Reading the interface of a minibinder for MutT

The target is MutT, an 8-oxo-dGTP pyrophosphatase of the NUDIX family from the Rhizobium/Agrobacterium group, possibly just one domain of it. The site spans several strands, a nearby loop and the C-terminal helix and tail. The binder has three helices and 64 residues. All structures and binding outcomes here are computed, with no affinity measurements behind them.

Target sequence: MTIELVRSWTRNDHLELATPARQIAQAGAICLRPRGEFGETEVLLISSRSHGGWGIPKGHIEPGETSFEAAQREAFEEAGVIGEVTKQRIGSFSYHKDKEGRLLRYAVAVHLLSVHDTAIDYPEKNSREVKWVPITTAGRELAYSGLREVFDKVISPVCP

Starting binder: MFSKSDRALIFVFMAIFKLALRKRGAEKAVEVISKEFRRYNKDPEVFKEFMKEIKEYLEKYKKQ

Computed backbone of the complex, before any changes:
């Protein structure tokens, strides 16, 4: 099997599996808020336009932006979240999206965000549903398996 | 002086610790969460502050 044949099979099975340089860079935030002194911490979920089900705020990293700045900005723009983001990413995941007949691959750097407020008005208020769920149930609702894996990486050592 | 990012990390790991405490009890929760915290932040002063918050929370929790 020549290198050209292997590349052809990769393109036939799943375009762009072997070409990470063609990925579109995004960042997203797992937003956490406390519920009282002894209440269970909640995670923010937003509705997914692409797959149905639930995800986290995420979007393109803009020129001159770090991934943690993009995650913080997207959390506000998509869900009205106001808080402090970690500079260290906790993981990443990829997904594909059909855009105008092209299959595009996105790579999402995932950060944690501590929430201390939510805005009544924000850019995408009426575009998606937003809900807060207990941290113990959040993983089961996530539509992207890669995102679920990132979430579980944080939670599994604590709650096998 | 702790950065905003350090404070955010402590805050979110305290949230995760509370979950561990409920599921596994104090001794195991402290062991696991301290190990996980150090994977994300290597500054010993930040770690010391995190452990201080755990200790303070545990004293309140035990009185409940």
């Amino acid at each position: 099997m020549t290198i050209e044949l292997v590349r052809s099979w990769t393109r036939n099975d799943h375009l762009e599996l072997a070409t990470p340089a063609r990925q579109i860079a995004q960042a997203g935030a797992i937003c956490l808020r406390p519920r009282g002194e002894f209440g269970e911490t909640e995670v923010l979920l937003i509705s997914s336009r692409s797959h149905g089900g639930w995800g986290i705020p995420k979007g393109h990293i803009e020129p001159g932006e770090t991934s943690f700045e993009a995650a913080q900005r997207e959390a506000f723009e998509e869900a009205g979240v106001i808080g402090e983001v970690t500079k260290q990413r906790i993981g990443s995941f990829s997904y594909h999206k059909d855009k105008e007949g092209r299959l595009l691959r996105y790579a999402v750097a995932v950060h944690l965000l501590s929430v201390h407020d939510t805005a009544i008005d924000y850019p995408e208020k009426n575009s998606r549903e937003v809900k807060w769920v207990p941290i113990t149930t959040a993983g089961r609702e996530l539509a992207y398996s890669g995102l679920r894996e990132v979430f579980d990486k944080v939670i599994s050592p604590v709650c096998p | 002086m702790f950065s905003k990012s350090d404070r955010a990390l402590i805050f979110v790991f305290m949230a995760i610790f509370k979950l561990a405490l409920r599921k596994r009890g104090a001794e195991k929760a402290v062991e696991v969460i301290s190990k996980e915290f150090r994977r994300y932040n290597k500054d010993p002063e930040v770690f010391k502050e995190f452990m201080k918050e755990i200790k303070e929370y545990l004293e309140k929790y035990k009185k409940q």

Each step is compared with the working design, the best one so far.

Step 1 combines F13->L and L19->F in the first helix. F13 grazes target L112, while L19 rests against target I135, T136 and C159. The pair is predicted to impair binding severely and is dropped. L13 has no stable contact, and F19 adds target V158 to its neighbors. The ring may be too bulky here, but either change could be responsible.

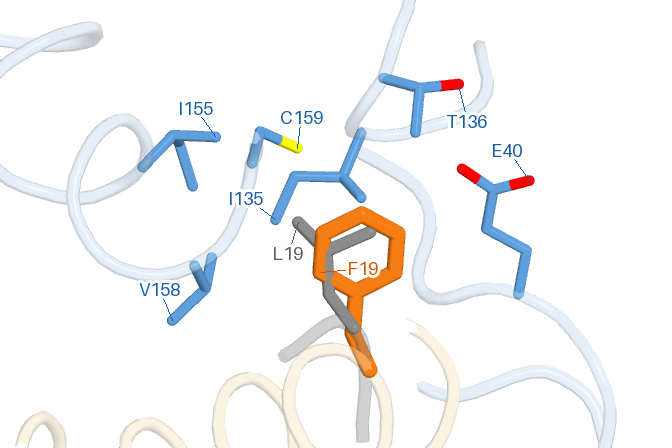
L19->F near target I135, T136, V158 and C159, with the old side chain gray, the new one orange and target residues blue. In every panel, a dashed line is a polar contact in that particular model; the text follows the consensus of the predictions, so the two can differ.

Step 2 is I16->K, where the isoleucine lies against target V154 and V158. Predicted binding is greatly impaired, so I16 stays. The variant cannot be placed on the target with confidence, probably because burying a charge among hydrophobic side chains is costly.

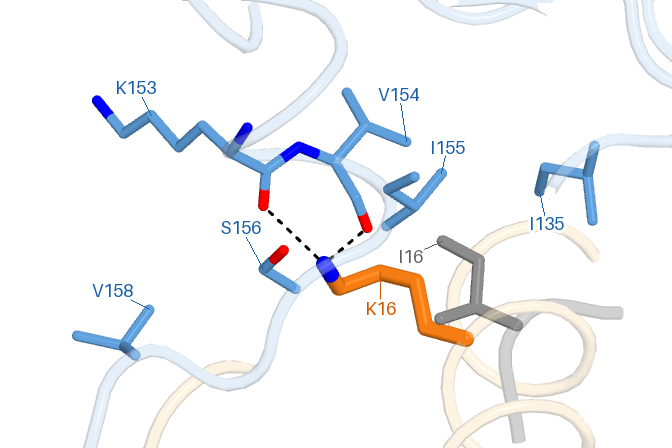
I16->K beside target V154, I155 and V158.

Step 3 pairs A20->L with Y57->H. A20 touches target V158, and Y57, in the third helix, hydrogen-bonds to the backbone of target E37 and leans on F38. This is predicted to impair binding badly and is discarded. L20 additionally reaches target P157, but H57 hardly meets the loop, so losing the tyrosine's grip may contribute.

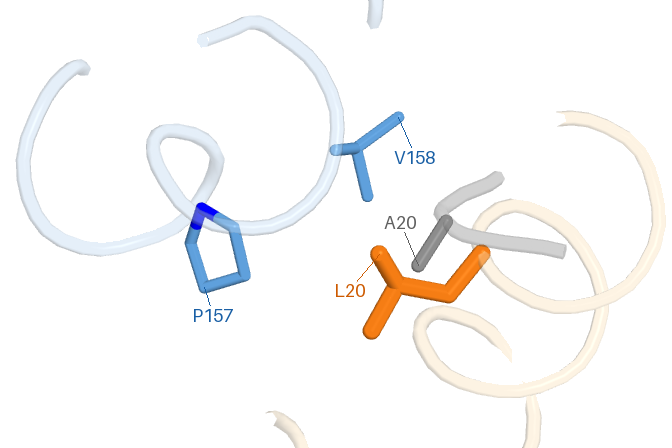
A20->L beside target P157 and V158.

Step 4 makes V12->T and L19->V. V12 sits on target L32, L112 and S114, and L19 on target I135, T136 and C159. Together they are predicted to improve binding, giving a new working design. T12 adds target L113, V19 lets go of target T136, and binder A8, F13 and I16 gain contacts. A smaller residue 19 may let the helix settle better, though neither change is tested alone.

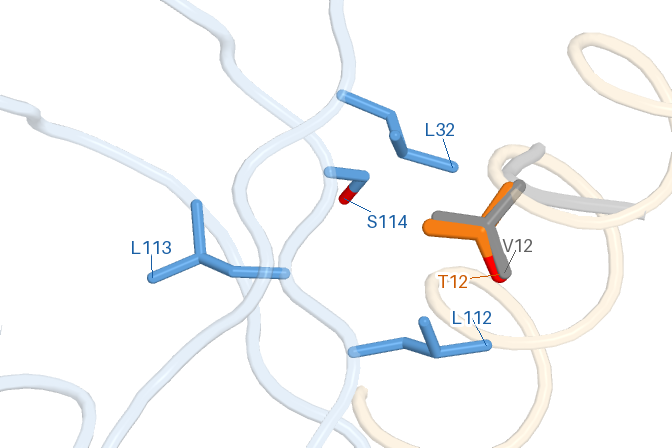
V12->T against target L32, L112, L113 and S114.

Step 5 tries K18->R, at a lysine that only brushes target P34 and E37. The change is predicted to improve binding and is kept. R18 lies against target P34 and hydrogen-bonds to the backbone of G36 and E37. Its guanidinium group may suit this loop better than lysine's amine, although contacts also shift elsewhere.

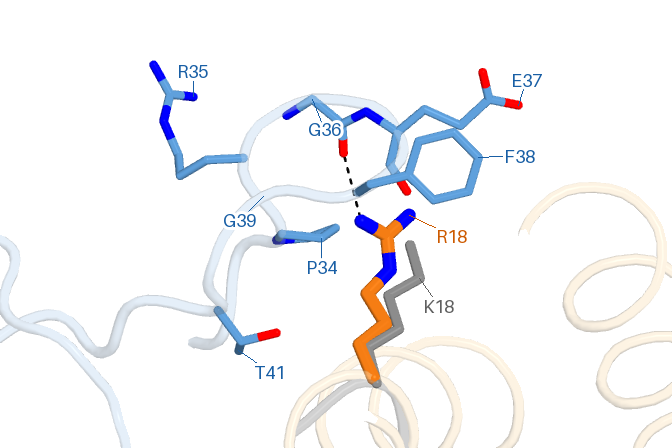
K18->R beside target P34, G36 and E37.

In step 6, R24->K comes with Y61->F. R24 hydrogen-bonds to the backbone of target P157 and V158 and touches P160, while Y61 rests on target F38. The pair is predicted to impair binding and is set aside. F61 retains its contact, but K24 loses both hydrogen bonds and binder V19 loses its packing. Lysine plausibly cannot bridge the two carbonyls as arginine can.

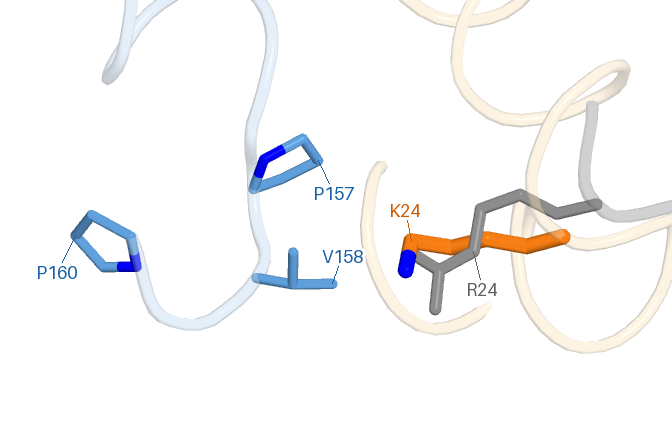
R24->K near target P157, V158 and P160.

Step 7 is A15->M. The alanine touches target T41 and shares a backbone hydrogen bond with it. Predicted binding is about the same, so A15 remains. M15 keeps those contacts and reaches target L32, R33, P34 and S114, but losses at binder R18, I33 and E36 may offset that.

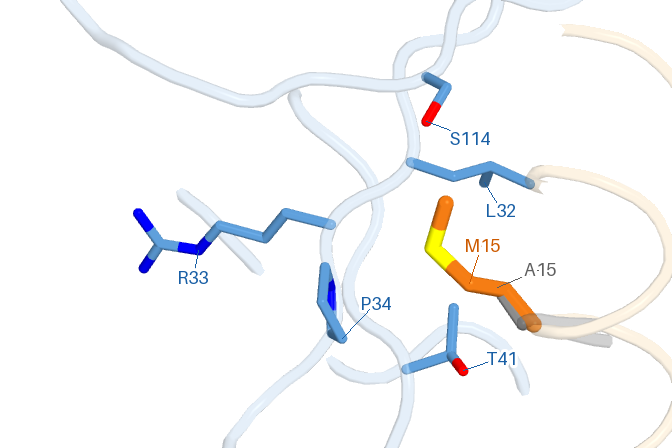
A15->M among target L32, R33, P34, T41 and S114.

Step 8 brings F11->D, R22->K and E36->Q. F11 now just skims target S114, R22 hydrogen-bonds to the backbone of target F38 and G39, and E36, in the second helix, lies against target P157 and V158. The trio is predicted to improve binding, and all three carry forward. D11 stays peripheral, K22 keeps the bond to target F38, and Q36 adds hydrogen bonds to the backbone of target K153 and V154. An amide can donate to carbonyls where a carboxylate cannot, a plausible explanation that this combination cannot prove.

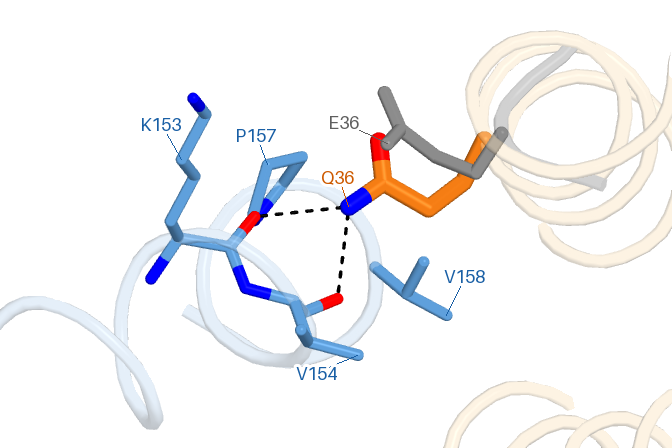
E36->Q beside target K153, V154, P157 and V158.

Step 9 combines A15->I, R24->K and I33->E. A15 contacts target P34 and T41, R24 holds the target's tail, and I33 touches target V158. The set is predicted to impair binding drastically and is rejected. No reliable binding geometry emerges. Crowding at 15, lost hydrogen bonds at 24 and a charge at hydrophobic 33 are all possible causes.

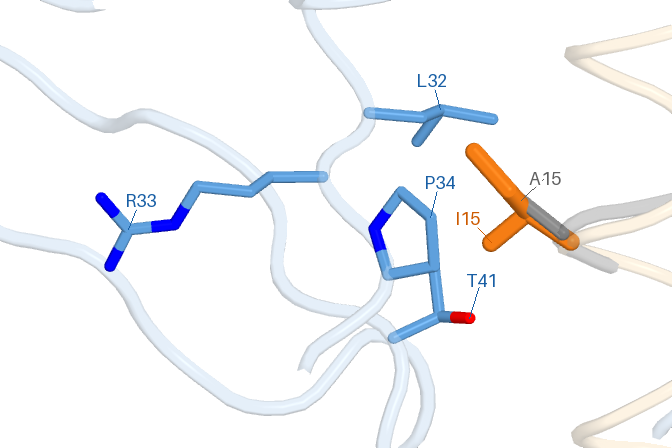
A15->I near target L32, R33, P34 and T41, with the variant laid onto the earlier design's pose.

Step 10 makes A20->E, Y61->V and Q64->F. A20 now has only glancing contact with target V158 and C159, while Y61 and Q64 touch target F38. Binding is predicted to be impaired, and none is kept. V61 and F64 still meet target F38, E20 scarcely engages, and binder A15, I16 and V19 each lose a contact. A larger residue 20 may nudge the helix away.

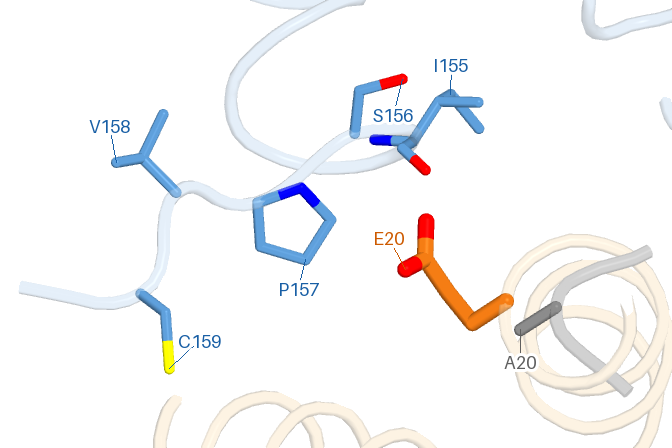
A20->E near target I155, P157 and V158.

Step 11 is D11->N, at a residue barely reaching target S114. It is predicted to leave binding essentially unchanged, and D11 stays. N11 is equally peripheral, suggesting the charge matters little.

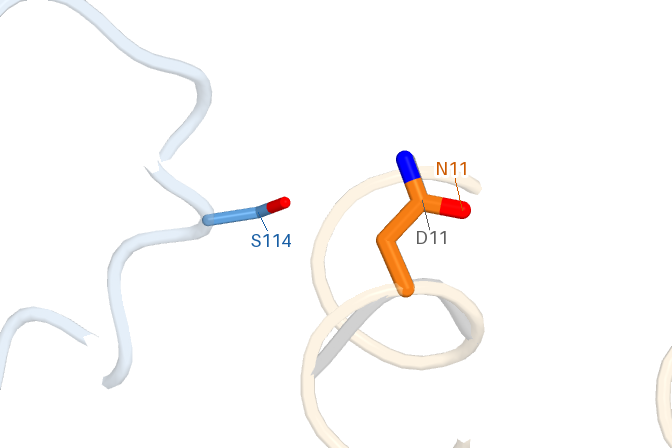
D11->N near target S114.

Step 12 tests A20->L alone, replacing the alanine that skirts target V158 and C159. This is predicted to impair binding, so alanine is retained. L20 gains target P157, but binder A15, I16 and V19 lose the same contacts as in step 10. That repetition suggests bulk at 20 disturbs the helix's seating, whether charged or hydrophobic.

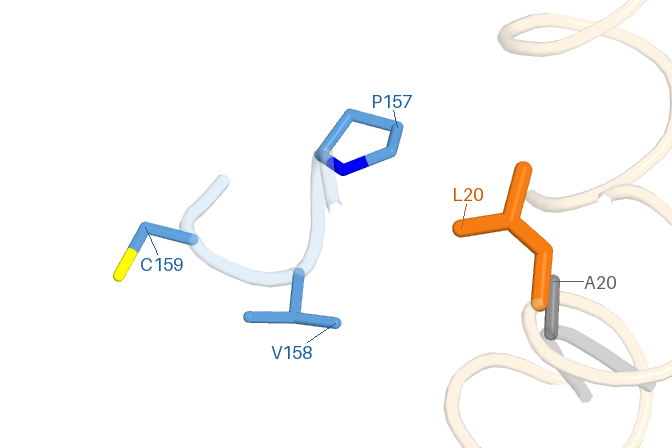
A20->L beside target P157, V158 and C159.

Step 13 pairs Y40->Q with Y57->G. Y40 lies on target I90, and Y57 holds target E37 and F38. Together they are predicted to impair binding sharply, and both tyrosines stay. The binder shifts position, Q40 moves to target T86 and Q88, and G57 makes no lasting contact. The rings may brace opposite ends of the site, and glycine could also destabilize the third helix.

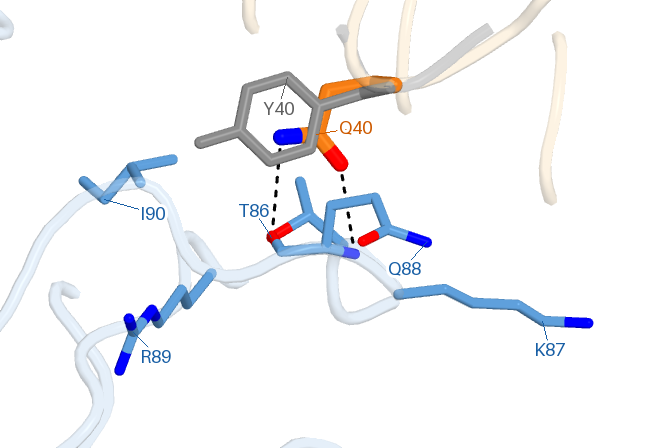
Y40->Q near target T86, Q88 and I90, with the old binder laid onto the new pose.

Step 14 makes L9->V, R24->Y and Q36->N. L9 touches target T86, R24 bonds to the backbone of target P157 and V158, and Q36 to that of target K153 and V154. Predicted binding is heavily impaired, and the set is abandoned. V9 keeps its contact, Y24 bonds only to target P157, and N36 loses both bonds, perhaps because it is too short. A looser hold on the target's C-terminal end is the likely cost.

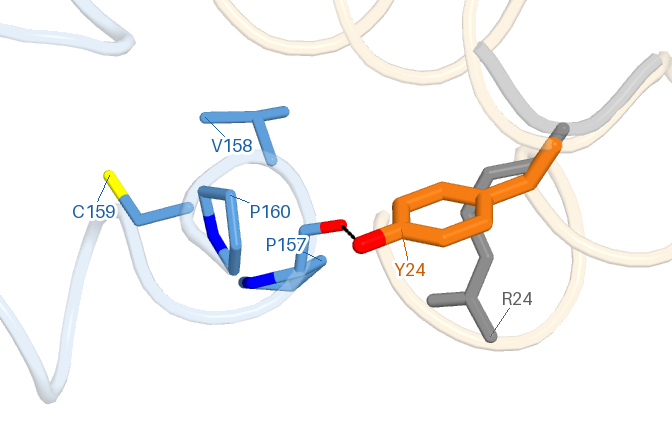
R24->Y beside target P157, V158 and P160.

Step 15 combines S5->H and T12->L. S5 touches target K87 and bonds to its backbone, while T12 sits on target L32, L112, L113 and S114. The pair is predicted to make little difference to binding and is not adopted. H5 adds target F68 and bonds to the V85 backbone instead, L12 keeps the same neighbors, and binder A8 and L9 lose contacts. Threonine's hydroxyl therefore seems dispensable.

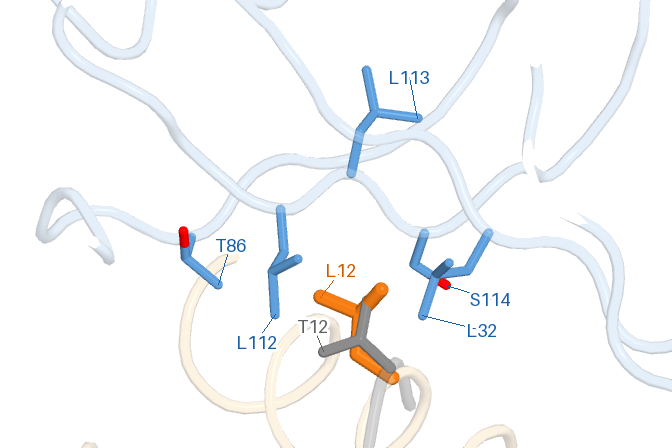
T12->L against target L32, L112, L113 and S114.

Step 16 is R18->D, replacing the arginine that rests on target P34 and bonds to the G36 and E37 backbone. Binding is predicted to hold roughly level, and R18 stays. D18 hardly touches the target, and binder K22, K23 and Y57 lose hydrogen bonds, while S5, I16 and V19 gain packing. The contacts do not readily explain this tolerance, but it suggests that step 5's gain does not require arginine's charge or hydrogen bonds.

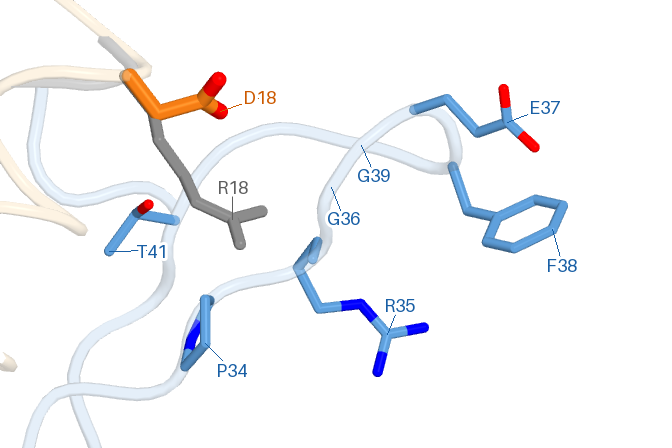
R18->D near target P34, G36, E37 and T41.

The best design overall is the one from step 8, carrying F11->D, V12->T, K18->R, L19->V, R22->K and E36->Q. It is predicted to bind far better than the start, with a confidently modelled interface.

Final binder: MFSKSDRALIDTFMAIFRVALKKRGAEKAVEVISKQFRRYNKDPEVFKEFMKEIKEYLEKYKKQ

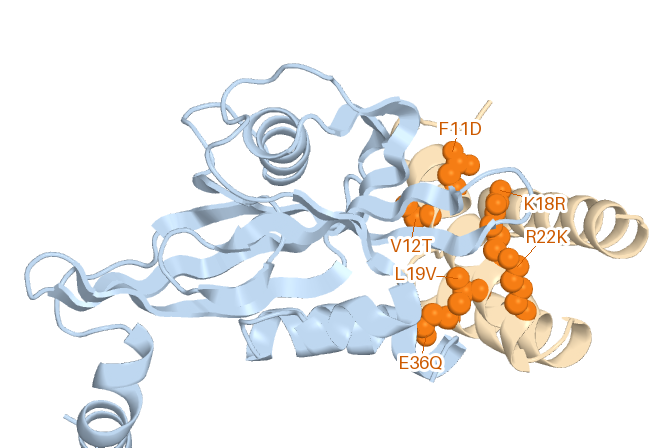
The final complex, with the target pale blue, the binder pale orange and side chains that differ from the start as orange spheres.

The predictions favor a closely seated first helix on the target's hydrophobic surface. Binder position 16 wants a nonpolar side chain such as isoleucine against target L32, I155 and V158, and position 20 wants to stay small. Valine at 19 and threonine at 12 are favored as a pair, though leucine also appears to fit at 12.

Around that core, the predictions favor hydrogen-bond donors long enough to reach the target's C-terminal backbone, namely binder R24 and Q36, along with binder Y40 on target I90 and Y57 on target E37 and F38. These preferences come from combined changes and are less certain. Binder positions 11 and 18 have some latitude, and methionine at 15 adds contacts without predicted benefit. Avoid lysine at 16, bulk at 20 and probably 19, and replacements that give up the backbone bonds at 24 and 36 or the tyrosine contacts.